# Editing a minibinder against Phytoplasma Spx

The target is the regulatory protein Spx from Phytoplasma.

Target sequence: MVIFYTSFNCSSCQKAKKWLKQHRIEFIERSLFGHDFQQKDIDLILKNCLHGFDDIISKLSKFFKEQNIDFNNLSTKEVKQIIMQKRSILKRPILVEGQKIQIGFNSEGIRIFMPKNLRDFLMKNDVFYKAKDKYKILLKKFFENKNNDEPICK

Starting binder: GVTFEDVKEQAAKVLEKYKKYKKEPSKDNNDELEEEAQKFLNLKPRFKKESPGEEKKIKTLKRISDLIFKIGMDNDKEALKILEEILQ

Predicted structure:
């Protein structure tokens, strides 16, 4: 199950959400500004990051410039507390599933969440995802075959 | 200290900035919305810490927070209507 971290009025978040829906990938949507966003979410995200907080905090954050904060002198606990007090410094979207993470919208990177059977089907049909019309037809064909296999009786 | 009315007033500011963004979408108006939402998130736990016996008010603030979340993520018009009623 993909956990999809979003924010208000985020165009990249909408692109990622559209991609997930187009590929019928199940996800739980969580707001970075939600009541239920906690330090545990930061821990889950960091568990999958290659470069820790550098992967998820915006370097252009106005907050850090105005506060003259030196990350090199802060503990992990201190940085998490800062994030909880100023969640707008987080990059968005953030998608997590198991050990997989994607930060921001990237049409190549988000494919790590594609199910193996769908990926194999698309490769078998020699489809480049850049050929949008053929790609959409093949996605429809793949998902229609699964629906046609379901029992009709109650 | 932080009163229940202080937190409700901050929630009203979040709603005001949401409506402003919806009328005139821009990066600046979104930044203002996020700033006011953060102020609300910062005030709520201070009220809970300073007024631990006010369980009904604490539950109301949780509901306000959930409604802000639904409005901001889903453009949920029903949640918007309910929040406006609570803040009146």
């Amino acid at each position: 199950m993909v956990i999809f971290y979003t924010s208000f009025n985020c165009s990249s978040c909408q692109k990622a959400k559209k991609w997930l829906k187009q590929h019928r990938i199940e996800f739980i949507e969580r707001s970075l500004f939600g009541h239920d966003f906690q330090q545990k979410d930061i821990d889950l995200i960091l568990k999958n990051c290659l470069h820790g907080f550098d992967d998820i905090i915006s370097k252009l954050s106005k907050f850090f410039k105005e506060q003259n904060i030196d990350f090199n002198n802060l503990s992990t606990k201190e940085v998490k507390q800062i994030i909880m007090q100023k969640r707008s410094i987080l990059k968005r979207p953030i998608l997590v599933e198991g050990q997989k993470i994607q930060i921001g919208f990237n049409s190549e990177g988000i494919r790590i969440f594609m199910p193996k059977n769908l990926r194999d089907f698309l490769m078998k049909n020699d489809v480049f995802y850049k050929a949008k019309d053929k790609y959409k037809i093949l996605l429809k064909k793949f998902f229609e075959n699964k629906n046609n296999d379901e029992p009709i009786c109650k | 200290g932080v009163t229940f009315e202080d937190v409700k007033e901050q929630a009203a500011k979040v709603l005001e900035k949401y409506k402003k963004y919806k009328k005139e979408p821009s990066k600046d108006n979104n930044d203002e919305l996020e700033e006011e939402a953060q102020k609300f998130l910062n005030l709520k736990p201070r009220f809970k810490k300073e007024s631990p016996g006010e369980e009904k008010k604490i539950k109301t603030l949780k509901r306000i927070s959930d409604l802000i979340f639904k409005i901001g993520m889903d453009n949920d018009k029903e949640a918007l209507k309910i929040l406006e009623e609570i803040l009146q």

All structures and binding outcomes here are computed predictions, not measurements.

## 1. Q38N

Q: How does Q38N, in the binder's helix 2, compare with the reference, the best design so far?

A: It ranks worse. Q38 hydrogen-bonds to the backbone of target M84, Q85 and R87 and rests against Q85 and K86. Asparagine may place its amide poorly for those bonds, but the mutant has no reliable pose to confirm this.

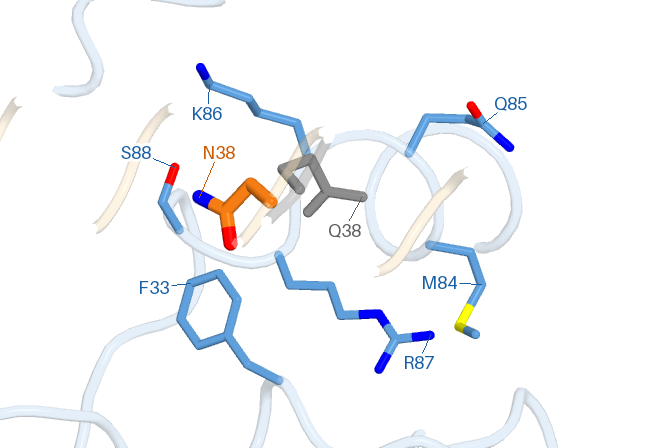
Q38N near target M84 to S88, with the old side chain gray, the new one orange and target residues blue. The close-ups each come from a single predicted structure, whose polar contacts are dashed; a bond that most other predictions lack is treated as absent in the text.

## 2. N30G

Q: What happens when N30G removes a side chain from helix 2?

A: The ranking is about the same, so the reference stays. The hydrogen bond to target N9 disappears, and glycine only grazes target F8 and N9. That bond seems dispensable in this design.

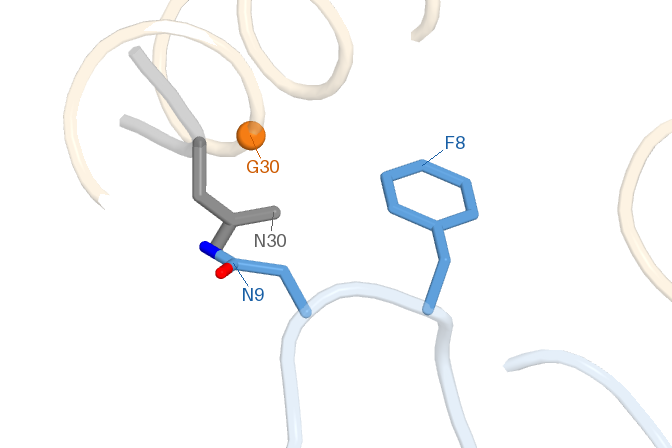
N30G beside target F8 and N9.

## 3. Q38F

Q: Does helix 2 suit the aromatic ring of Q38F?

A: This mutant ranks far worse, and its placement is uncertain. Phenylalanine cannot make glutamine's hydrogen bonds to the target backbone, and its ring may crowd that stretch.

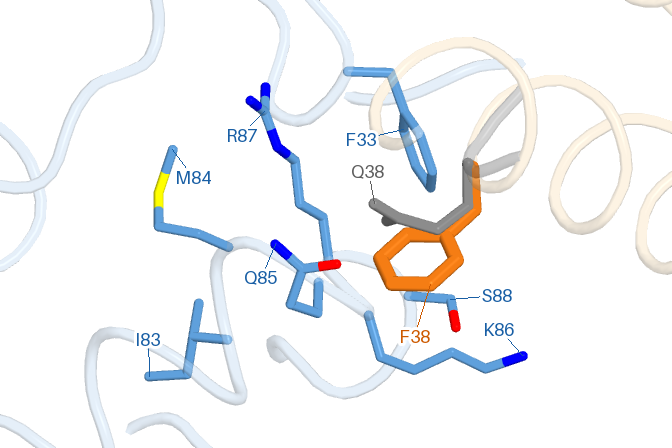
Q38F with target F33 and I83 to S88.

## 4. D66N

Q: What does D66N do by neutralizing a charge on helix 3?

A: It ranks worse. D66 only brushes target H35, and the mutant cannot be placed with confidence. So faint a contact does not explain the result.

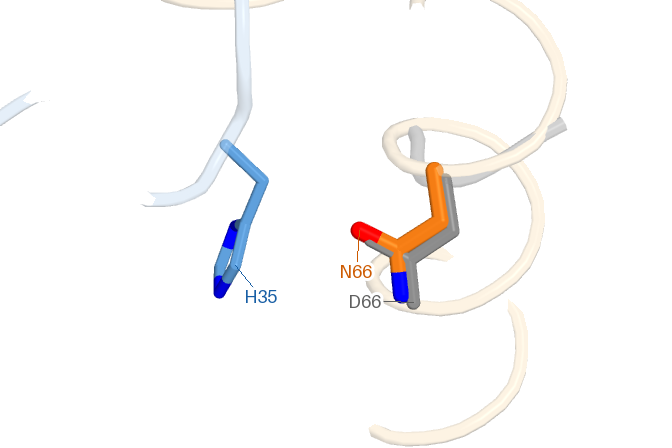
D66N next to target H35.

## 5. Q38Y

Q: How does Q38Y fare, bringing a ring with a hydroxyl?

A: It ranks far worse, without a dependable pose. Tyrosine can hydrogen-bond, but its hydroxyl sits at the end of a rigid ring, probably a poor match for the target backbone groups that glutamine reaches.

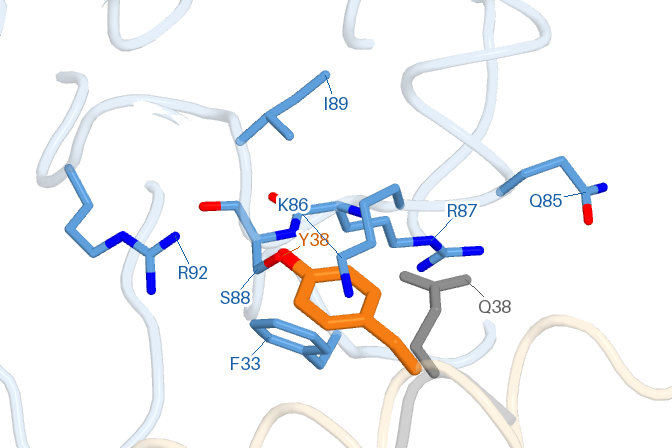
Q38Y among target F33, Q85 to I89 and R92.

## 6. E34K and F69L

Q: What comes of pairing E34K in helix 2 with F69L in helix 3?

A: The pair ranks worse. In the reference, E34 lies against target F33 and forms a salt bridge with R92, while binder F69 covers target S31 and G34. Lysine could repel the arginine, but with an uncertain pose and two edits, neither can take the blame.

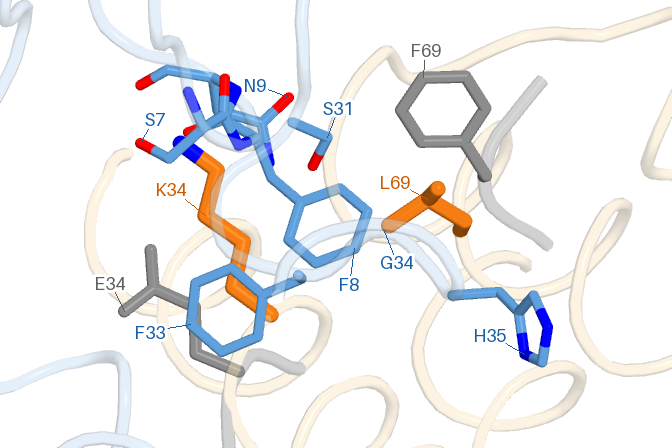
E34K and F69L with target F8, S31, F33 and G34.

## 7. M73T

Q: How does M73T, a smaller, polar residue in helix 3, compare?

A: It ranks better and becomes the reference. M73 leaned on target E29 and S31, whereas threonine makes no lasting contact. Target H35 also gains binder L41 as a neighbor and loses binder K62. Perhaps the long, greasy methionine was ill suited to that polar patch of strand.

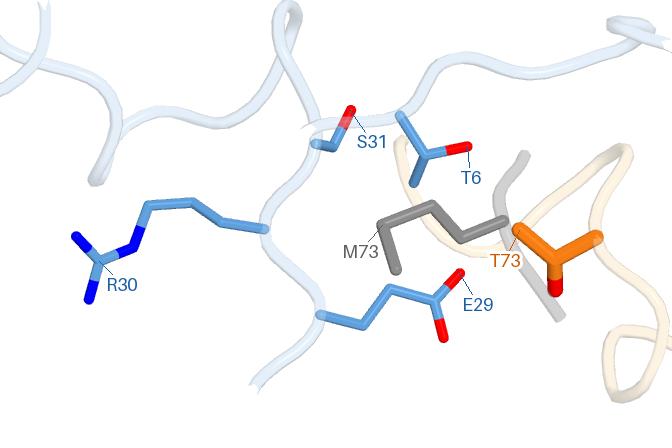
M73T near target T6, E29, R30 and S31.

## 8. K62N and I82E

Q: What about K62N in helix 3 with I82E in helix 4?

A: The mutant ranks better, and both edits carry forward. N62 settles against target H35, which K62 no longer held. Binder S65 shifts its hydrogen bond to that histidine's backbone, and binder D66 also bonds to H35, while L41 loses touch with it. Binder F69 trades target G34 for T6.

Position 82 has no stable contact before or after. The polar network around H35 is thus a plausible cause, though neither edit is tested alone.

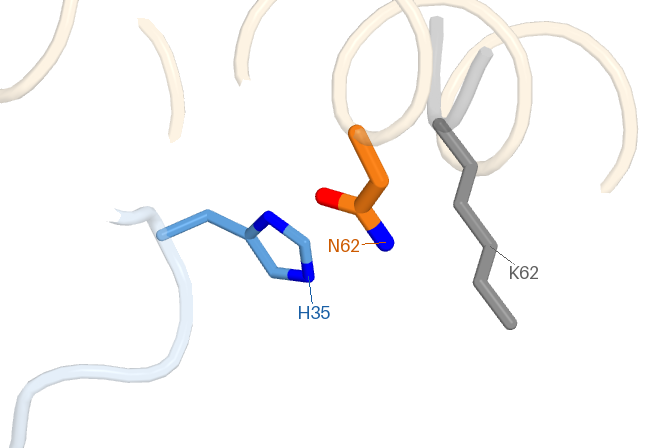
K62N beside target H35.

## 9. L41K and G72Q

Q: Where do L41K in helix 2 and G72Q in helix 3 leave the design?

A: It ranks far worse, with no trustworthy pose. L41 nestles against target F33 and R87, and G72 makes a backbone-to-backbone hydrogen bond with target N9. Either a positive charge near the arginine or a side chain at the close backbone approach could be responsible.

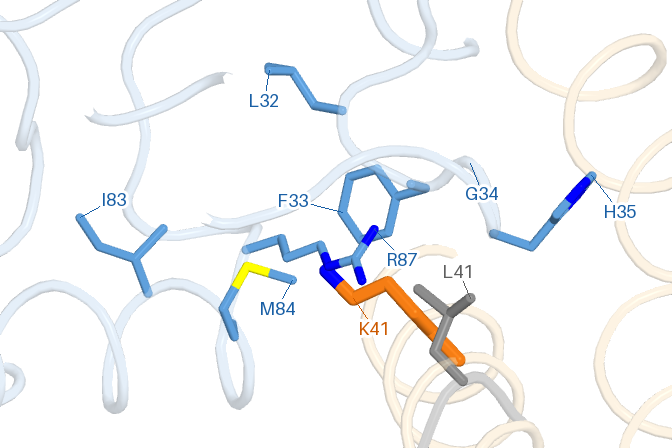
L41K among target F33, H35 and R87.

## 10. E34F and N62R

Q: How do two larger residues, E34F and N62R, perform?

A: Together they rank far worse. E34 touches target F8, F33 and S88 and pairs with R92, a salt bridge phenylalanine cannot make. Arginine may also disturb N62's contact with target H35. The pose is too uncertain to say more.

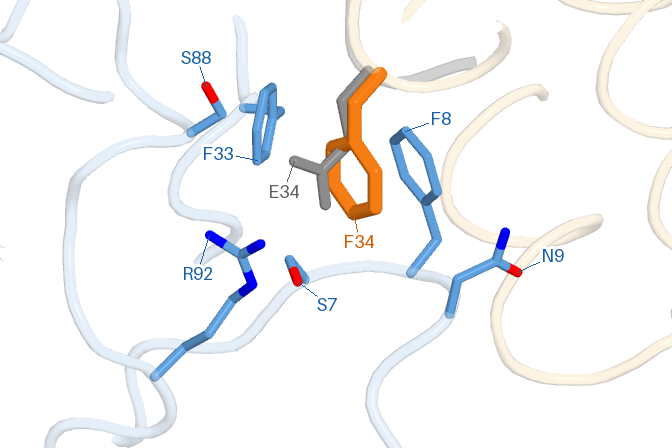
E34F with target F8, F33, S88 and R92.

## 11. E34M

Q: Can methionine stand in for glutamate through E34M?

A: The edit ranks worse. Methionine still meets target F33 and S88 but gives up F8 and the R92 salt bridge. On the binder's helix 3, F69 and T73 lose contacts while I68 gains target F8. Nonpolar packing apparently does not replace what glutamate offers.

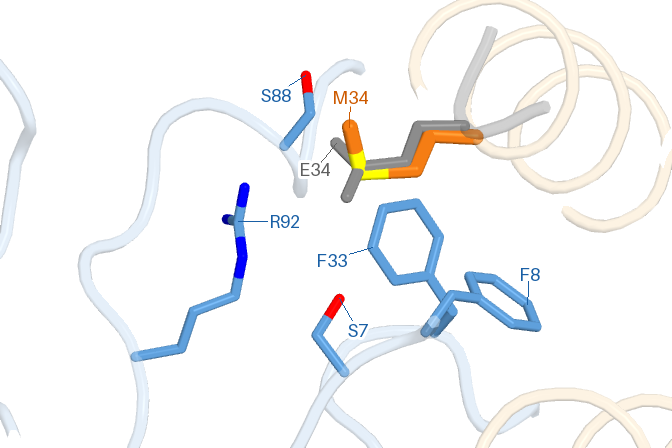
E34M near target F8, F33, S88 and R92.

## 12. E34Q and S65A

Q: What is the effect of E34Q alongside S65A in helix 3?

A: This combination ranks far worse. Glutamine stays on target F33 but reduces the R92 salt bridge to a hydrogen bond. Alanine still touches target H35 but loses the bond to its backbone, and binder F69 leaves target S7. The polar losses probably matter, although their shares are unknown.

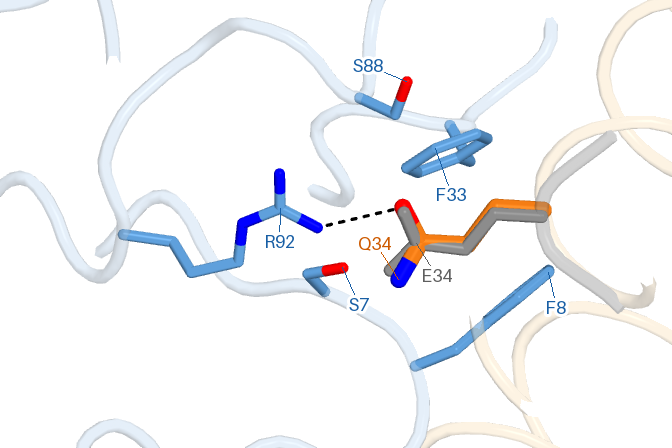
E34Q beside target F33 and R92.

## 13. F69V and D76S

Q: How does F69V in helix 3 fare with D76S in the following loop?

A: The pair ranks far better and forms the new reference. F69 spread over target T6, S7, E29 and S31, while valine touches only S31. Position 76 has no persistent contact either way.

Binder N30 gains a hydrogen bond to the backbone of target F8, and binder I68 meets F8 as E34 and T73 leave it. Binder L41 returns to target H35. The smaller valine may let the helices seat better, but the loop edit could contribute too.

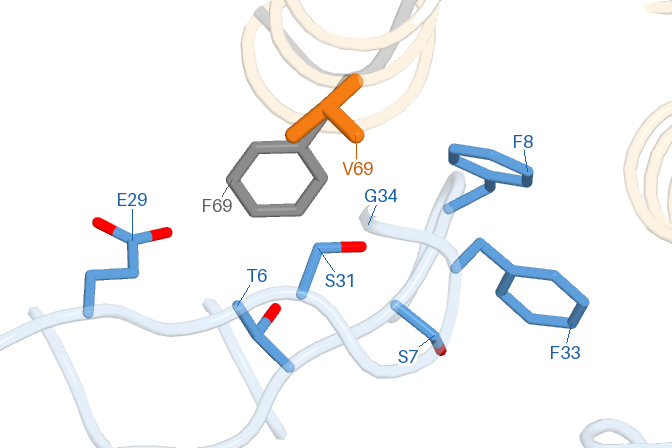
F69V with target T6, S7, E29 and S31.

## 14. V69Y and G72T

Q: What follows when V69Y and G72T enlarge two helix 3 residues?

A: The mutant ranks far worse and lacks a reliable pose. Tyrosine adds bulk where valine meets target S31, and threonine adds a branch where glycine bonds to the backbone of target N9. Either might hold the helix away.

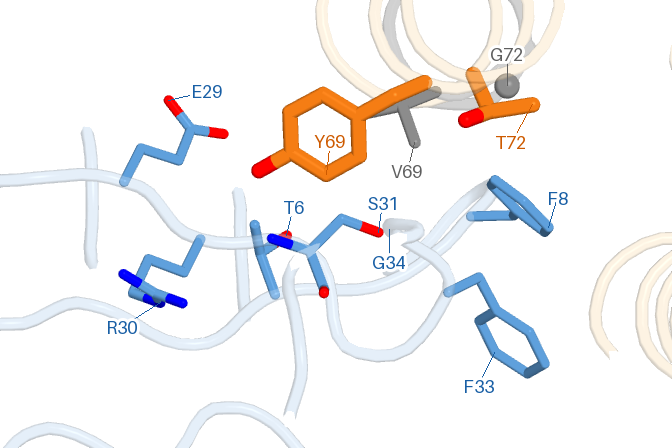
V69Y and G72T near target T6, F8, E29 and S31.

## 15. G72I

Q: What does G72I do on its own?

A: It ranks far worse. Isoleucine lies against target F8, the backbone bond to N9 is gone, and the binder shifts. Binder E34 gains F8, but N30 loses its bond there, and L41 and N62 leave target H35. Glycine likely permits a closeness that a bulky side chain prevents.

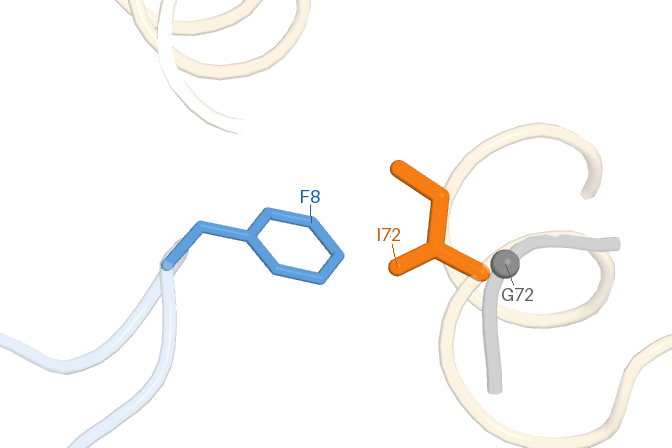
G72I next to target F8.

## 16. N30D and E34F

Q: How do N30D and E34F, both in helix 2, compare with the reference?

A: They rank far worse, leaving the placement in doubt. N30 hydrogen-bonds to target N9 and the F8 backbone, and aspartate lacks its amide donor. E34F removes the partner of target R92. That loss fits the other position 34 mutants, but it is not isolated here.

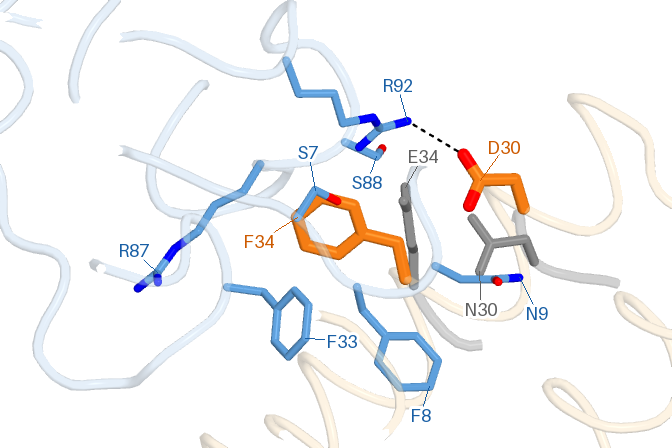
N30D and E34F with target F8, N9, F33 and R92.

## 17. N62T

Q: What about N62T, exchanging one small polar residue for another?

A: It ranks roughly level and is not kept. Threonine preserves the contact with target H35, although binder I68 loses target F8. Either compact side chain seems to serve.

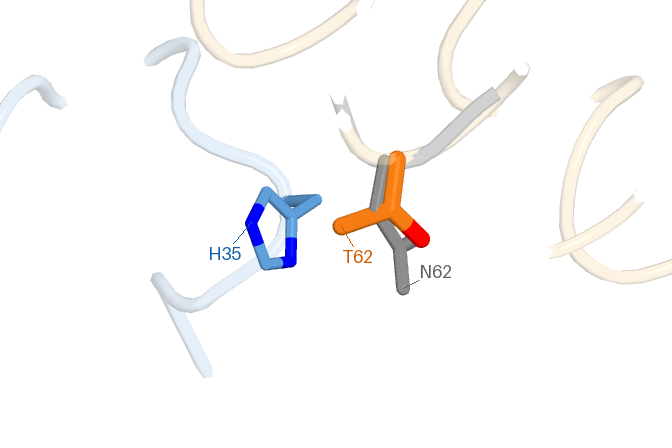
N62T beside target H35.

## 18. Q38D

Q: How does an acid do at position 38, in Q38D?

A: The ranking is essentially unchanged, and Q38 stays. Aspartate loses the bonds to target M84 and Q85, keeps K86 and the R87 backbone, and bonds to the backbone and side chain of S88. Binder A37 and N42 gain packing against target F33 and Q85, respectively. These contacts may compensate, so length alone cannot explain why the similarly sized asparagine ranks worse in the starting design.

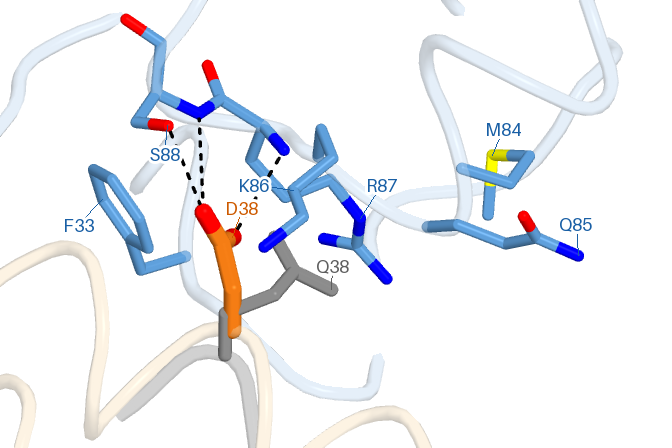
Q38D with target F33 and M84 to S88.

## What this target wants

The best design is mutant 13, which carries K62N, F69V, M73T, D76S and I82E. It ranks far better than the start, and its interface is predicted with confidence.

Final binder: GVTFEDVKEQAAKVLEKYKKYKKEPSKDNNDELEEEAQKFLNLKPRFKKESPGEEKKIKTLNRISDLIVKIGTDNSKEALKELEEILQ

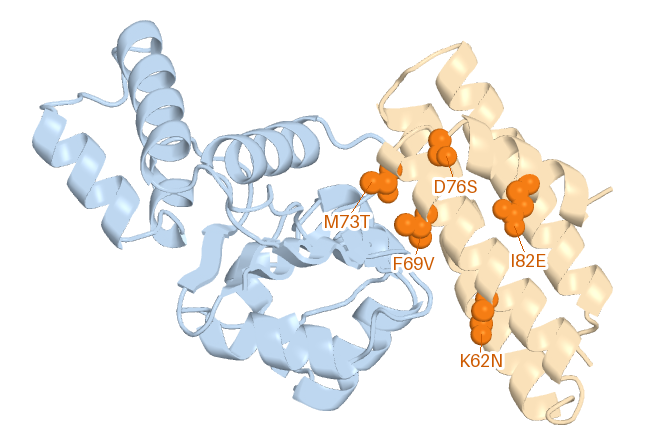
The final complex, with the target pale blue, the binder pale orange and side chains that differ from the start as orange spheres.

On the binder's helix 2, the predictions favor glutamate at 34 to pair with target R92, and glutamine or aspartate at 38 to bond with the target backbone around R87. Nonpolar L33, A37 and L41 cover target F8 and F33, though none is tested alone.

On helix 3, they favor a compact polar residue at 62, with S65 and D66 hydrogen-bonding to target H35, and glycine at 72 for a close approach to target N9. Threonine is preferred to methionine at 73. Valine appears to suit 69, though it arrives together with D76S.

The predictions disfavor aromatic rings or asparagine at 38, loss of the negative charge at 34 or 66, and added bulk at 72.